Biochemist: One aspartate on this bacterial toxin meets three consecutive residues of a designed nanobody's CDR3 loop.

The toxin, our target, is: MKPFAWRPEKNAQLLAERRLCFEAVVVAIEAGDLLDVLEHPNPQRYPGQRILVVRLHGYIHLVPMIETEEHLFLKTIIPSRKANRVYNPSTPPGPES

The starting binder is: QVQLQESGGGLVQAGESLRLSCAASGGTSRLALMGWFRQAPGKEREFVASIVEFLGTTYAMDFVKGRFTISRDNSKNTLYLQMNSLKPEDTAVYYCAAGRRIFGLGRPERYNYWGQGTQVTVSS

Predicted complex (target, then binder):
Amino acid sequence: MKPFAWRPEKNAQLLAERRLCFEAVVVAIEAGDLLDVLEHPNPQRYPGQRILVVRLHGYIHLVPMIETEEHLFLKTIIPSRKANRVYNPSTPPGPES
Amino acid sequence: QVQLQESGGGLVQAGESLRLSCAASGGTSRLALMGWFRQAPGKEREFVASIVEFLGTTYAMDFVKGRFTISRDNSKNTLYLQMNSLKPEDTAVYYCAAGRRIFGLGRPERYNYWGQGTQVTVSS
Repeated sequence: MKPFAWRPEKNAQLLAERRLCFEAVVVAIEAGDLLDVLEHPNPQRYPGQRILVVRLHGYIHLVPMIETEEHLFLKTIIPSRKANRVYNPSTPPGPES
Repeated sequence: QVQLQESGGGLVQAGESLRLSCAASGGTSRLALMGWFRQAPGKEREFVASIVEFLGTTYAMDFVKGRFTISRDNSKNTLYLQMNSLKPEDTAVYYCAAGRRIFGLGRPERYNYWGQGTQVTVSS
């Protein structure tokens, strides 16, 4: 299994702006909170890119990923209301959720 | 166009071991999940174990944990199920299956491709 990798500057930005980090994604995958793996919806523009569907802090996030020869490269972390409704049915309805 | 072919089934005595193989060919780069199901006569098709292709994470039913091990040989594009300490209740047709997603990995309808099955018979 290839190790995970990411841009350190992007990780710092996610942590500062959203209190998210790629280390939390790795921990969630290891804990069994990887719920799906999707092909990118625009494969013409993003060939070979996959999207990890991961539960972080009780909410569903989309994590675009590229498999390189040496690494599983994580590009960003995006919270998704649509994916949360599909993959996390125990999430309470409403804006407080 | 993914094609799956199982092999390695047969008749064994209780307590013995058997290794099932599933050779995958055609269009396999889009697969995210491979797994094993089984179906005993008069019963519904039952999830046994699965593996996430590029992550290698495995999932297995509790009643087979410790006895069955799923693994993958990427160089041969082959999925394995090592079955140890076999019991008469393990008697079934075992199916290899593959899917493009992992959500609902215990549900047969989530798998896009199926092999034809291999019979495993465990006598007492």

Structural biologist: That is target D36, counting sequentially along each chain, without antibody numbering. All structures and binding effects here are a model's plausible guesses, not measurements. Each candidate puts substitutions into the parent, the best binder so far.

Biochemist: Binder I102 lies against target L34 through V37, with a backbone hydrogen bond to D36. Does binding survive I102R intact?

Structural biologist: No, it is predicted to weaken. No reliable pose emerges, but a long, charged side chain probably suits this largely hydrophobic patch poorly.

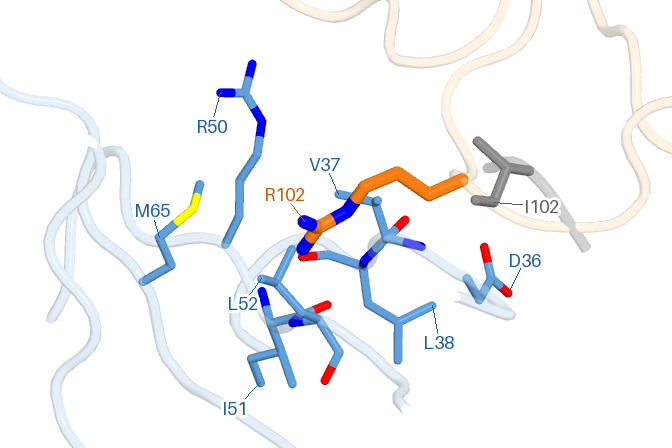
I102R laid onto the parent's pose, with the old side chain gray, the new one orange and target residues, including D36, V37 and R50, blue. Each close-up shows one of several predicted models, with close polar atoms joined by dashes; only those that persist from model to model count as bonds in the text.

Biochemist: Binder R30 forms a salt bridge with target E39. R101 forms one with D36, touches L38 and hydrogen-bonds to Y87. Is binding lower or higher after R30T with R101Y?

Structural biologist: Lower, by prediction. The placement is uncertain, and the two substitutions' effects cannot be separated.

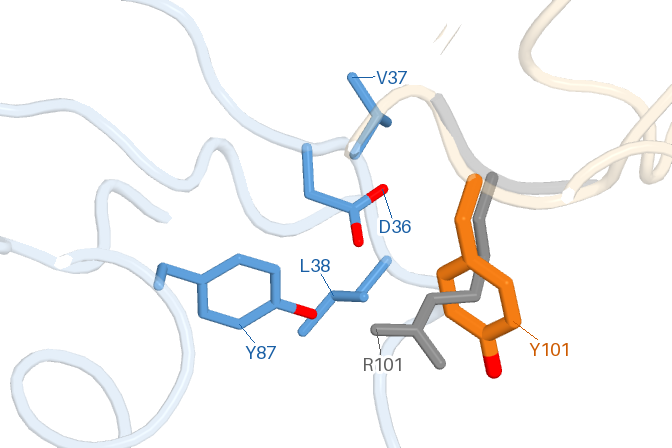
R101Y beside target D36, L38 and Y87.

Biochemist: Would R101M alone, replacing that partner of D36 and Y87, bind less well than the parent?

Structural biologist: Yes, less well in the model, with no dependable pose. Methionine is long but uncharged, so the missing polar interactions probably matter.

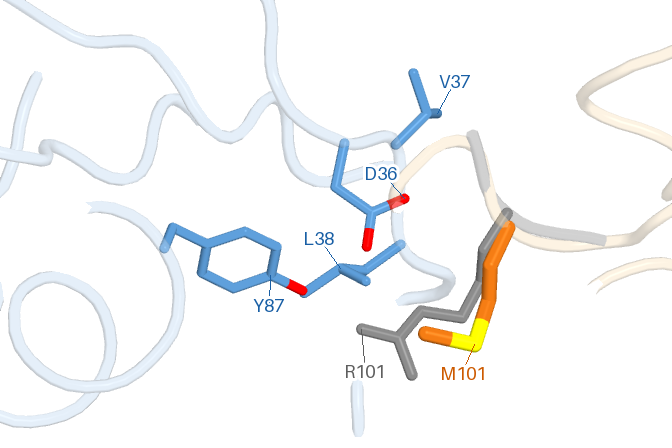
R101M laid onto the parent's pose near target D36, L38 and Y87.

Biochemist: Does binding survive R101I, at the same spot, intact?

Structural biologist: No, predicted binding weakens, again without a clear pose. Hydrophobic bulk seems a poor replacement for arginine's charged tip.

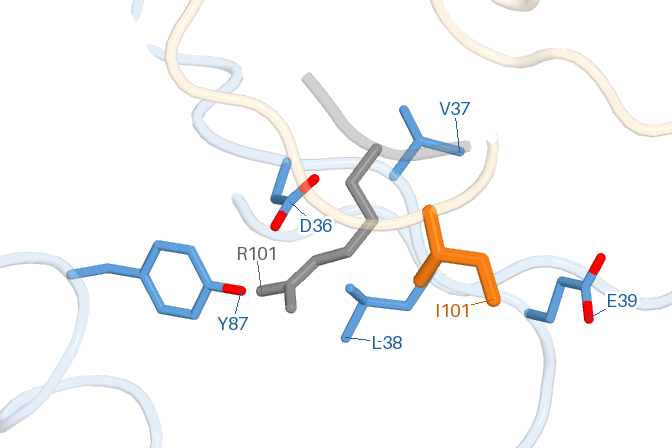
R101I laid onto the parent's pose near target D36, L38 and Y87.

Biochemist: Binder L105 and R107, in CDR3, make no consistent target contact. Is binding lower or higher after L105Y with R107L?

Structural biologist: Higher, as computed, and this becomes the parent. Y105 rests on G94 and P95 in the target's tail, L107 on E96, and F103 now reaches S97. Binder Y105 and G106 both form backbone hydrogen bonds with P95. Engaging the tail probably helps, though neither substitution is tested alone.

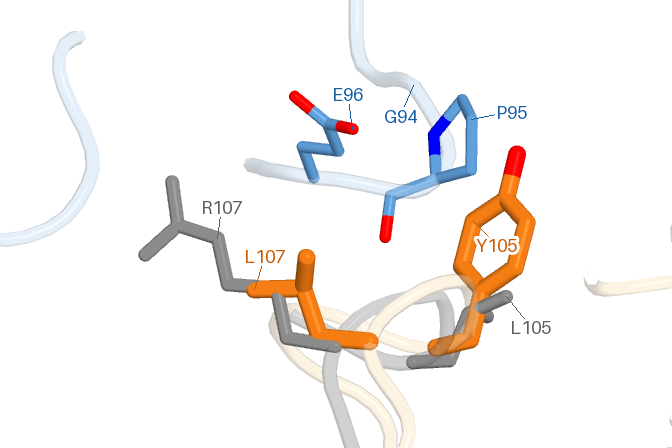
L105Y and R107L beside target G94, P95 and E96.

Biochemist: Binder A32, in CDR1, touches target V37, and L107 touches E96. Would A32V with L107S bind less well than the parent?

Structural biologist: Yes, less well, the model suggests. V32 keeps V37, which binder I102 also contacts, but S107 leaves E96 and only grazes P95. Lost tail packing or extra bulk at 32 could be responsible.

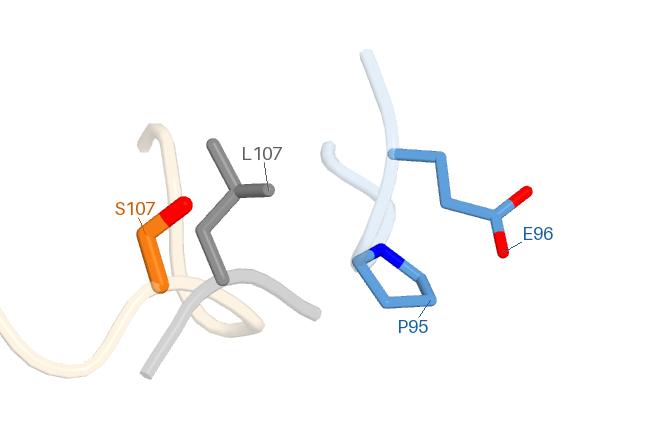
L107S beside target P95 and E96.

Biochemist: Binder L31 brushes target R50, while F103 contacts D36, Y87 and S97, with a backbone hydrogen bond to D36. Does binding survive L31Q with F103H intact?

Structural biologist: No, it is expected to weaken. Q31 gains a backbone hydrogen bond to R50, and H103 bonds to the S97 backbone but gives up D36 and Y87. That loss may outweigh the gains, which include further tail contacts.

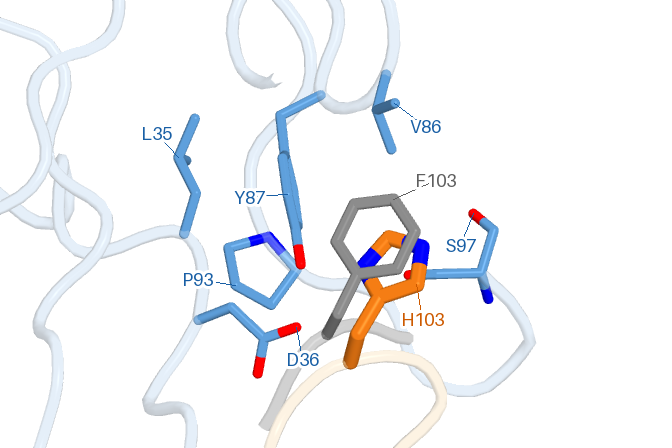
F103H beside target D36, Y87 and S97.

Biochemist: In this parent, I102 lies against target L34, L35 and D36. Is binding lower or higher after I102F?

Structural biologist: Far lower, by prediction. No trustworthy pose results; perhaps the rigid ring is too large here, however hydrophobic.

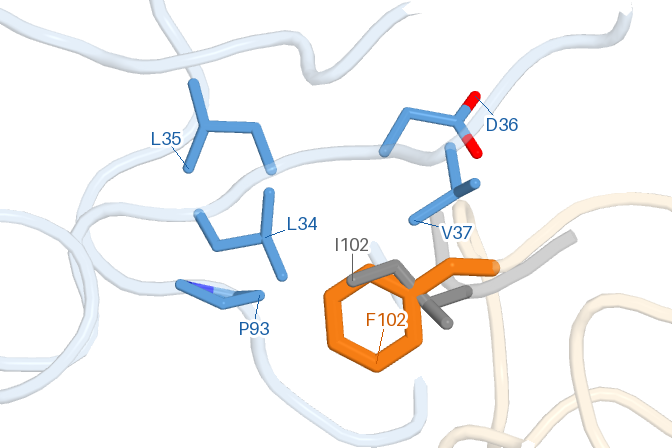
I102F beside target L34, L35, D36 and V37.

Biochemist: Take L31 again, near target R50, and F103, on D36, Y87 and S97. Would L31I with F103M bind less well than the parent?

Structural biologist: No, it is predicted to bind better, and both substitutions carry forward. I31 makes a backbone hydrogen bond to R50, M103 keeps D36 and Y87, and binder I102 picks up V37. Flexible methionine may fit more easily, or isoleucine may steady CDR1.

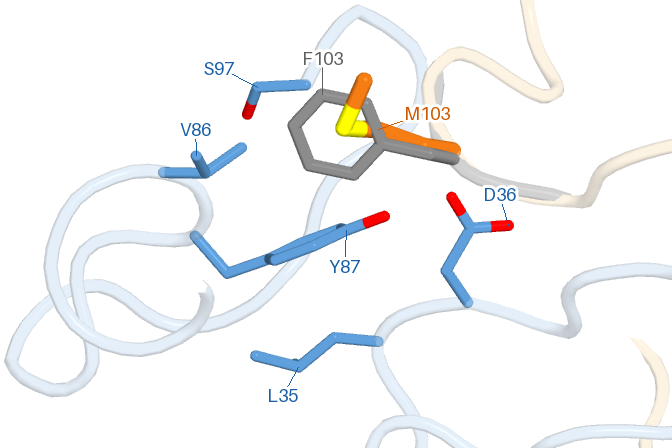
F103M beside target D36, Y87 and S97.

Biochemist: Binder R101 still holds target D36, L38 and Y87. Does binding survive R101G intact?

Structural biologist: No, it weakens in the model. G101 merely skims D36 and V37, and losing the salt bridge and Y87 hydrogen bond is the likely cost.

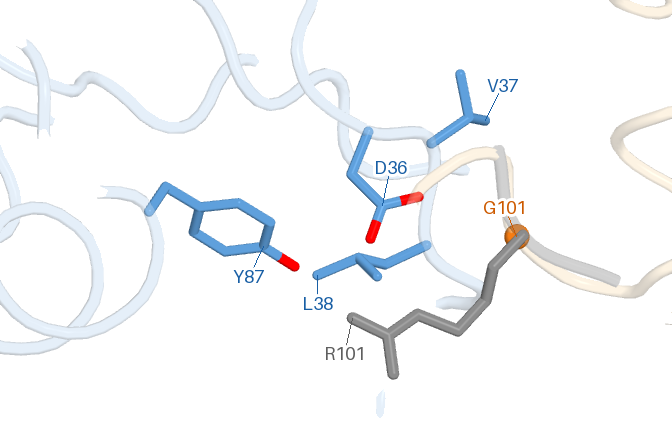
R101G beside target D36, V37, L38 and Y87.

Biochemist: Binder R30 pairs with target E39, and M103 sits on D36 and Y87. Is binding lower or higher after R30S with M103F?

Structural biologist: Lower, as computed. S30 hardly reaches E39 or R50, and binder I31 loses its bond to R50. F103 keeps methionine's partners and adds S97, so the visible losses are in CDR1, though either substitution could contribute.

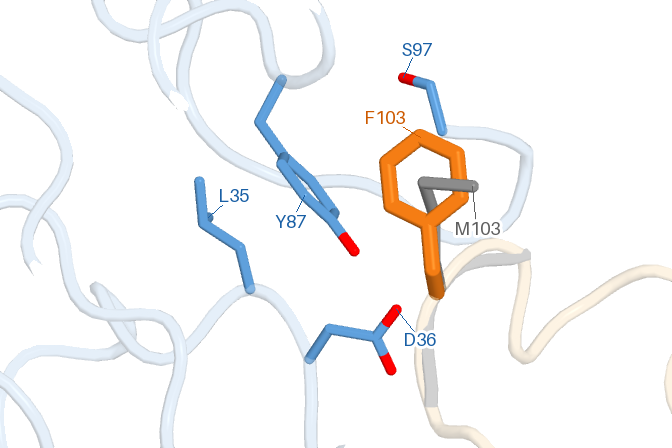
M103F beside target D36, Y87 and S97.

Biochemist: Would R30G alone, replacing the partner of target E39, bind less well than the parent?

Structural biologist: No, about as well by prediction, and the parent stays. The salt bridge goes, as does binder S29's backbone bond to target R50. Both appear dispensable here, perhaps because water satisfies those groups about equally well.

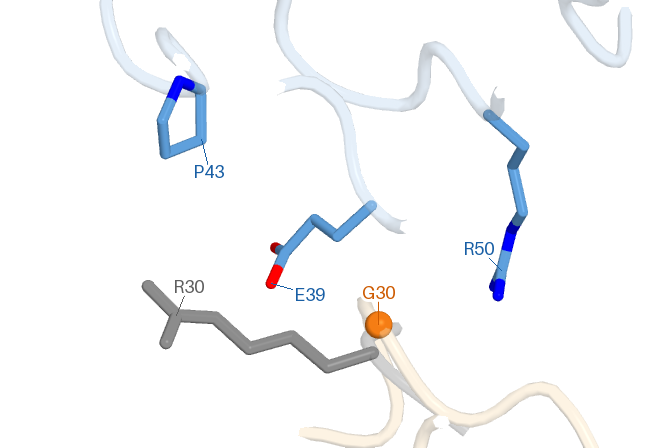
R30G beside target E39, P43 and R50.

Biochemist: Does binding survive R30G with R101G, replacing the partners of both E39 and D36?

Structural biologist: Not intact; predicted binding weakens. G30 only brushes target R50, and G101 grazes D36 and V37. Given the single substitutions, R101G probably accounts for the drop.

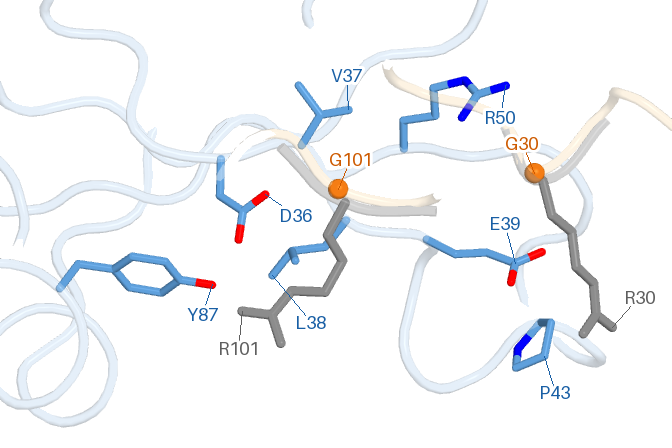
R101G and R30G beside target D36, E39, R50 and Y87.

Biochemist: Binder G104 lightly touches target P95, E96 and S97. Is binding lower or higher after G104V?

Structural biologist: Far lower in the model. V104 finds no stable contact, and the binder shifts, losing the S29 and R30 interactions while its CDR2 region meets target I29 and L34. The loop may need glycine's small size or backbone freedom.

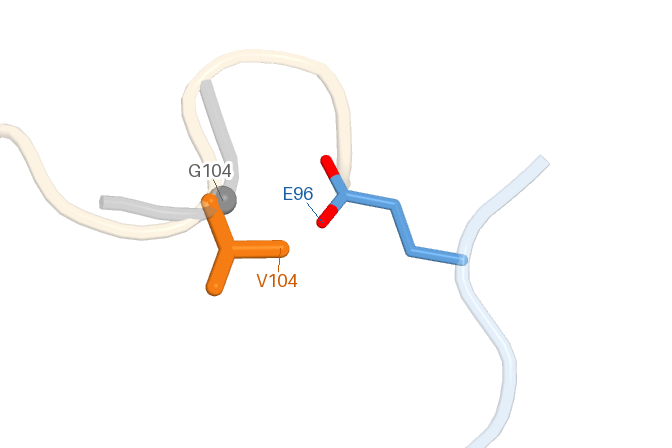
G104V near target E96, with the parent laid onto the new pose.

Biochemist: Binder I102 now contacts target L34 through V37. Would I102V bind less well than the parent?

Structural biologist: No, it is expected to bind better, and becomes the parent. V102 keeps D36, including the backbone bond, and V37, while binder V52 now meets L34. Considering arginine and phenylalanine too, this spot seems to suit a compact hydrophobic residue.

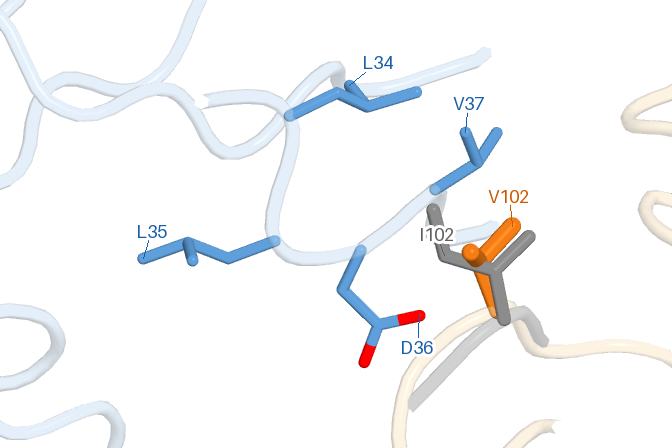
I102V beside target L34, L35, D36 and V37.

Biochemist: Binder A32 rests on target V37. Does binding survive A32I intact?

Structural biologist: No, computed binding weakens. I32 touches both V37 and R50, while binder F54 trades target E67 for M65 and L72. Added bulk may nudge the neighboring loop, consistent with the earlier candidate carrying A32V.

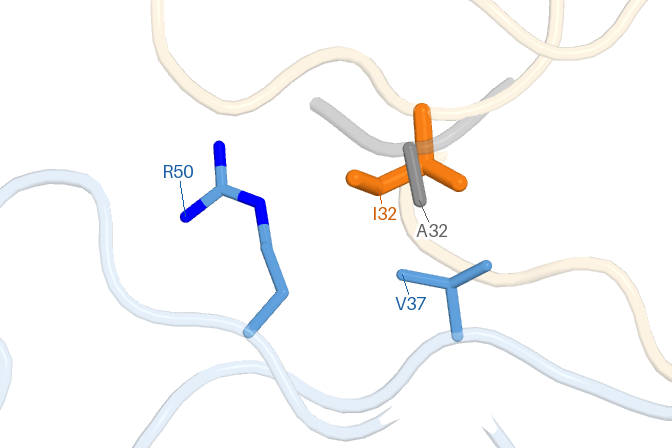
A32I beside target V37 and R50.

Biochemist: In this parent, M103 contacts target D36, Y87 and S97, and G106 bonds backbone to backbone with P95. Is binding lower or higher after M103F with G106L?

Structural biologist: Far lower, by prediction. The binder repositions: F103 keeps D36 and Y87 and adds a backbone bond to L35, but L106 has no lasting contact, and Y105 loses its G94 packing and P95 bond. Replacing glycine plausibly distorts the loop, though that substitution is not isolated.

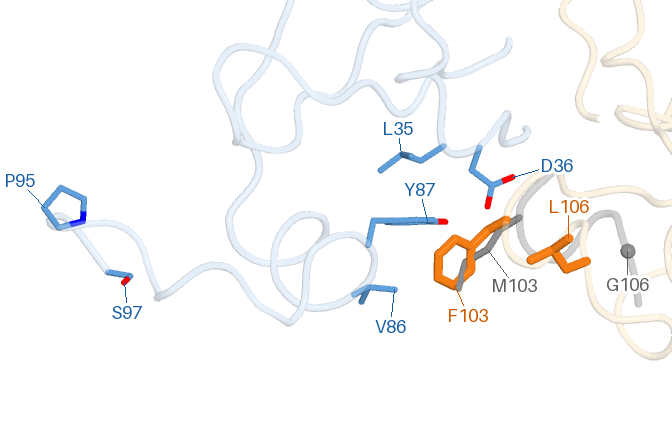
M103F and G106L beside target L35, D36, Y87 and P95.

Biochemist: With those same starting contacts, would M103S with G106V bind less well than the parent?

Structural biologist: Yes, far less well in the model. S103 leaves D36 and Y87 for L35, V106 loses P95, and the binder moves toward target I29, away from E39. Both candidates lacking G106 shift, which suggests that glycine matters, although both also change 103.

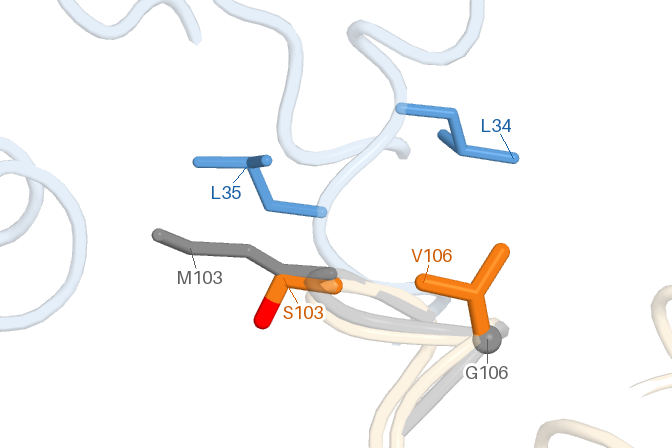
M103S and G106V near target L34 and L35, with the parent laid onto the new pose.

Biochemist: Binder F54, in CDR2, lies against target R50 and E67. Does binding survive F54L intact?

Structural biologist: No, it is predicted to weaken. L54 keeps E67 but exchanges R50 for L72; binder V52 loses L34, while Y105 gains P93. A flat aromatic ring may suit the target's arginine better than leucine does.

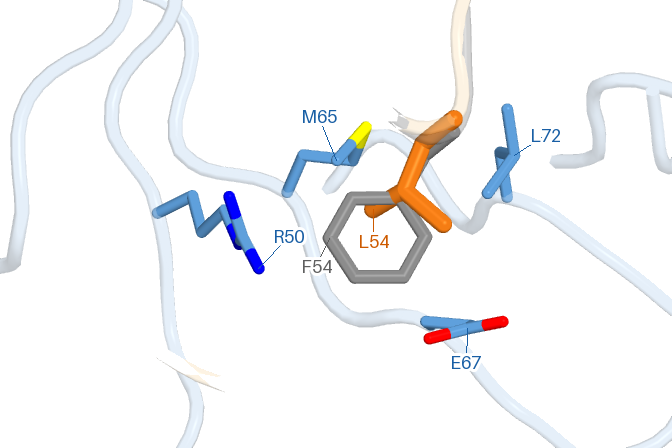
F54L beside target R50, M65, E67 and L72.

Biochemist: Which design comes out best overall?

Structural biologist: The one carrying L31I, I102V, F103M, L105Y and R107L. It is predicted to bind far better than the start, with a confidently modelled interface.

Its sequence is: QVQLQESGGGLVQAGESLRLSCAASGGTSRIALMGWFRQAPGKEREFVASIVEFLGTTYAMDFVKGRFTISRDNSKNTLYLQMNSLKPEDTAVYYCAAGRRVMGYGLPERYNYWGQGTQVTVSS

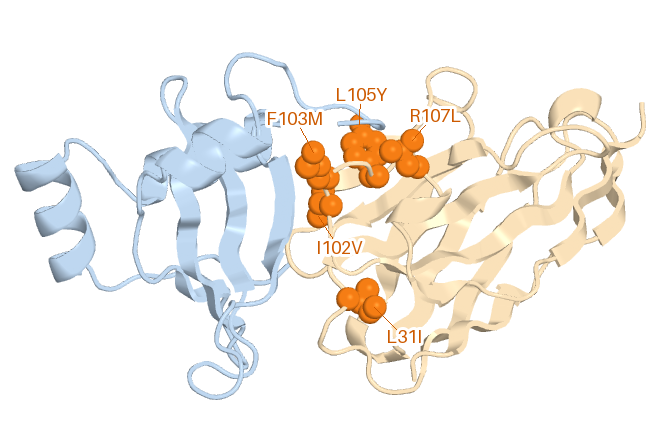
The whole final complex, target pale blue and binder pale orange, with side chains that differ from the start as orange spheres.

Biochemist: What does this target want from a binder?

Structural biologist: The predictions favor a CDR3 centered on target D36: arginine at 101 for the salt bridge and the Y87 hydrogen bond, compact valine at 102 against V37, and methionine at 103 against Y87, favored together with isoleucine at 31. Tyrosine at 105 and leucine at 107, as a pair, engage the target's tail, with glycines at 104 and 106 apparently letting the loop fit. Elsewhere, they favor small alanine at 32 and aromatic phenylalanine at 54, whereas R30's salt bridge appears optional. They argue against removing the charge at 101, putting a charge or ring at 102, enlarging 32, or giving either glycine a bulky side chain.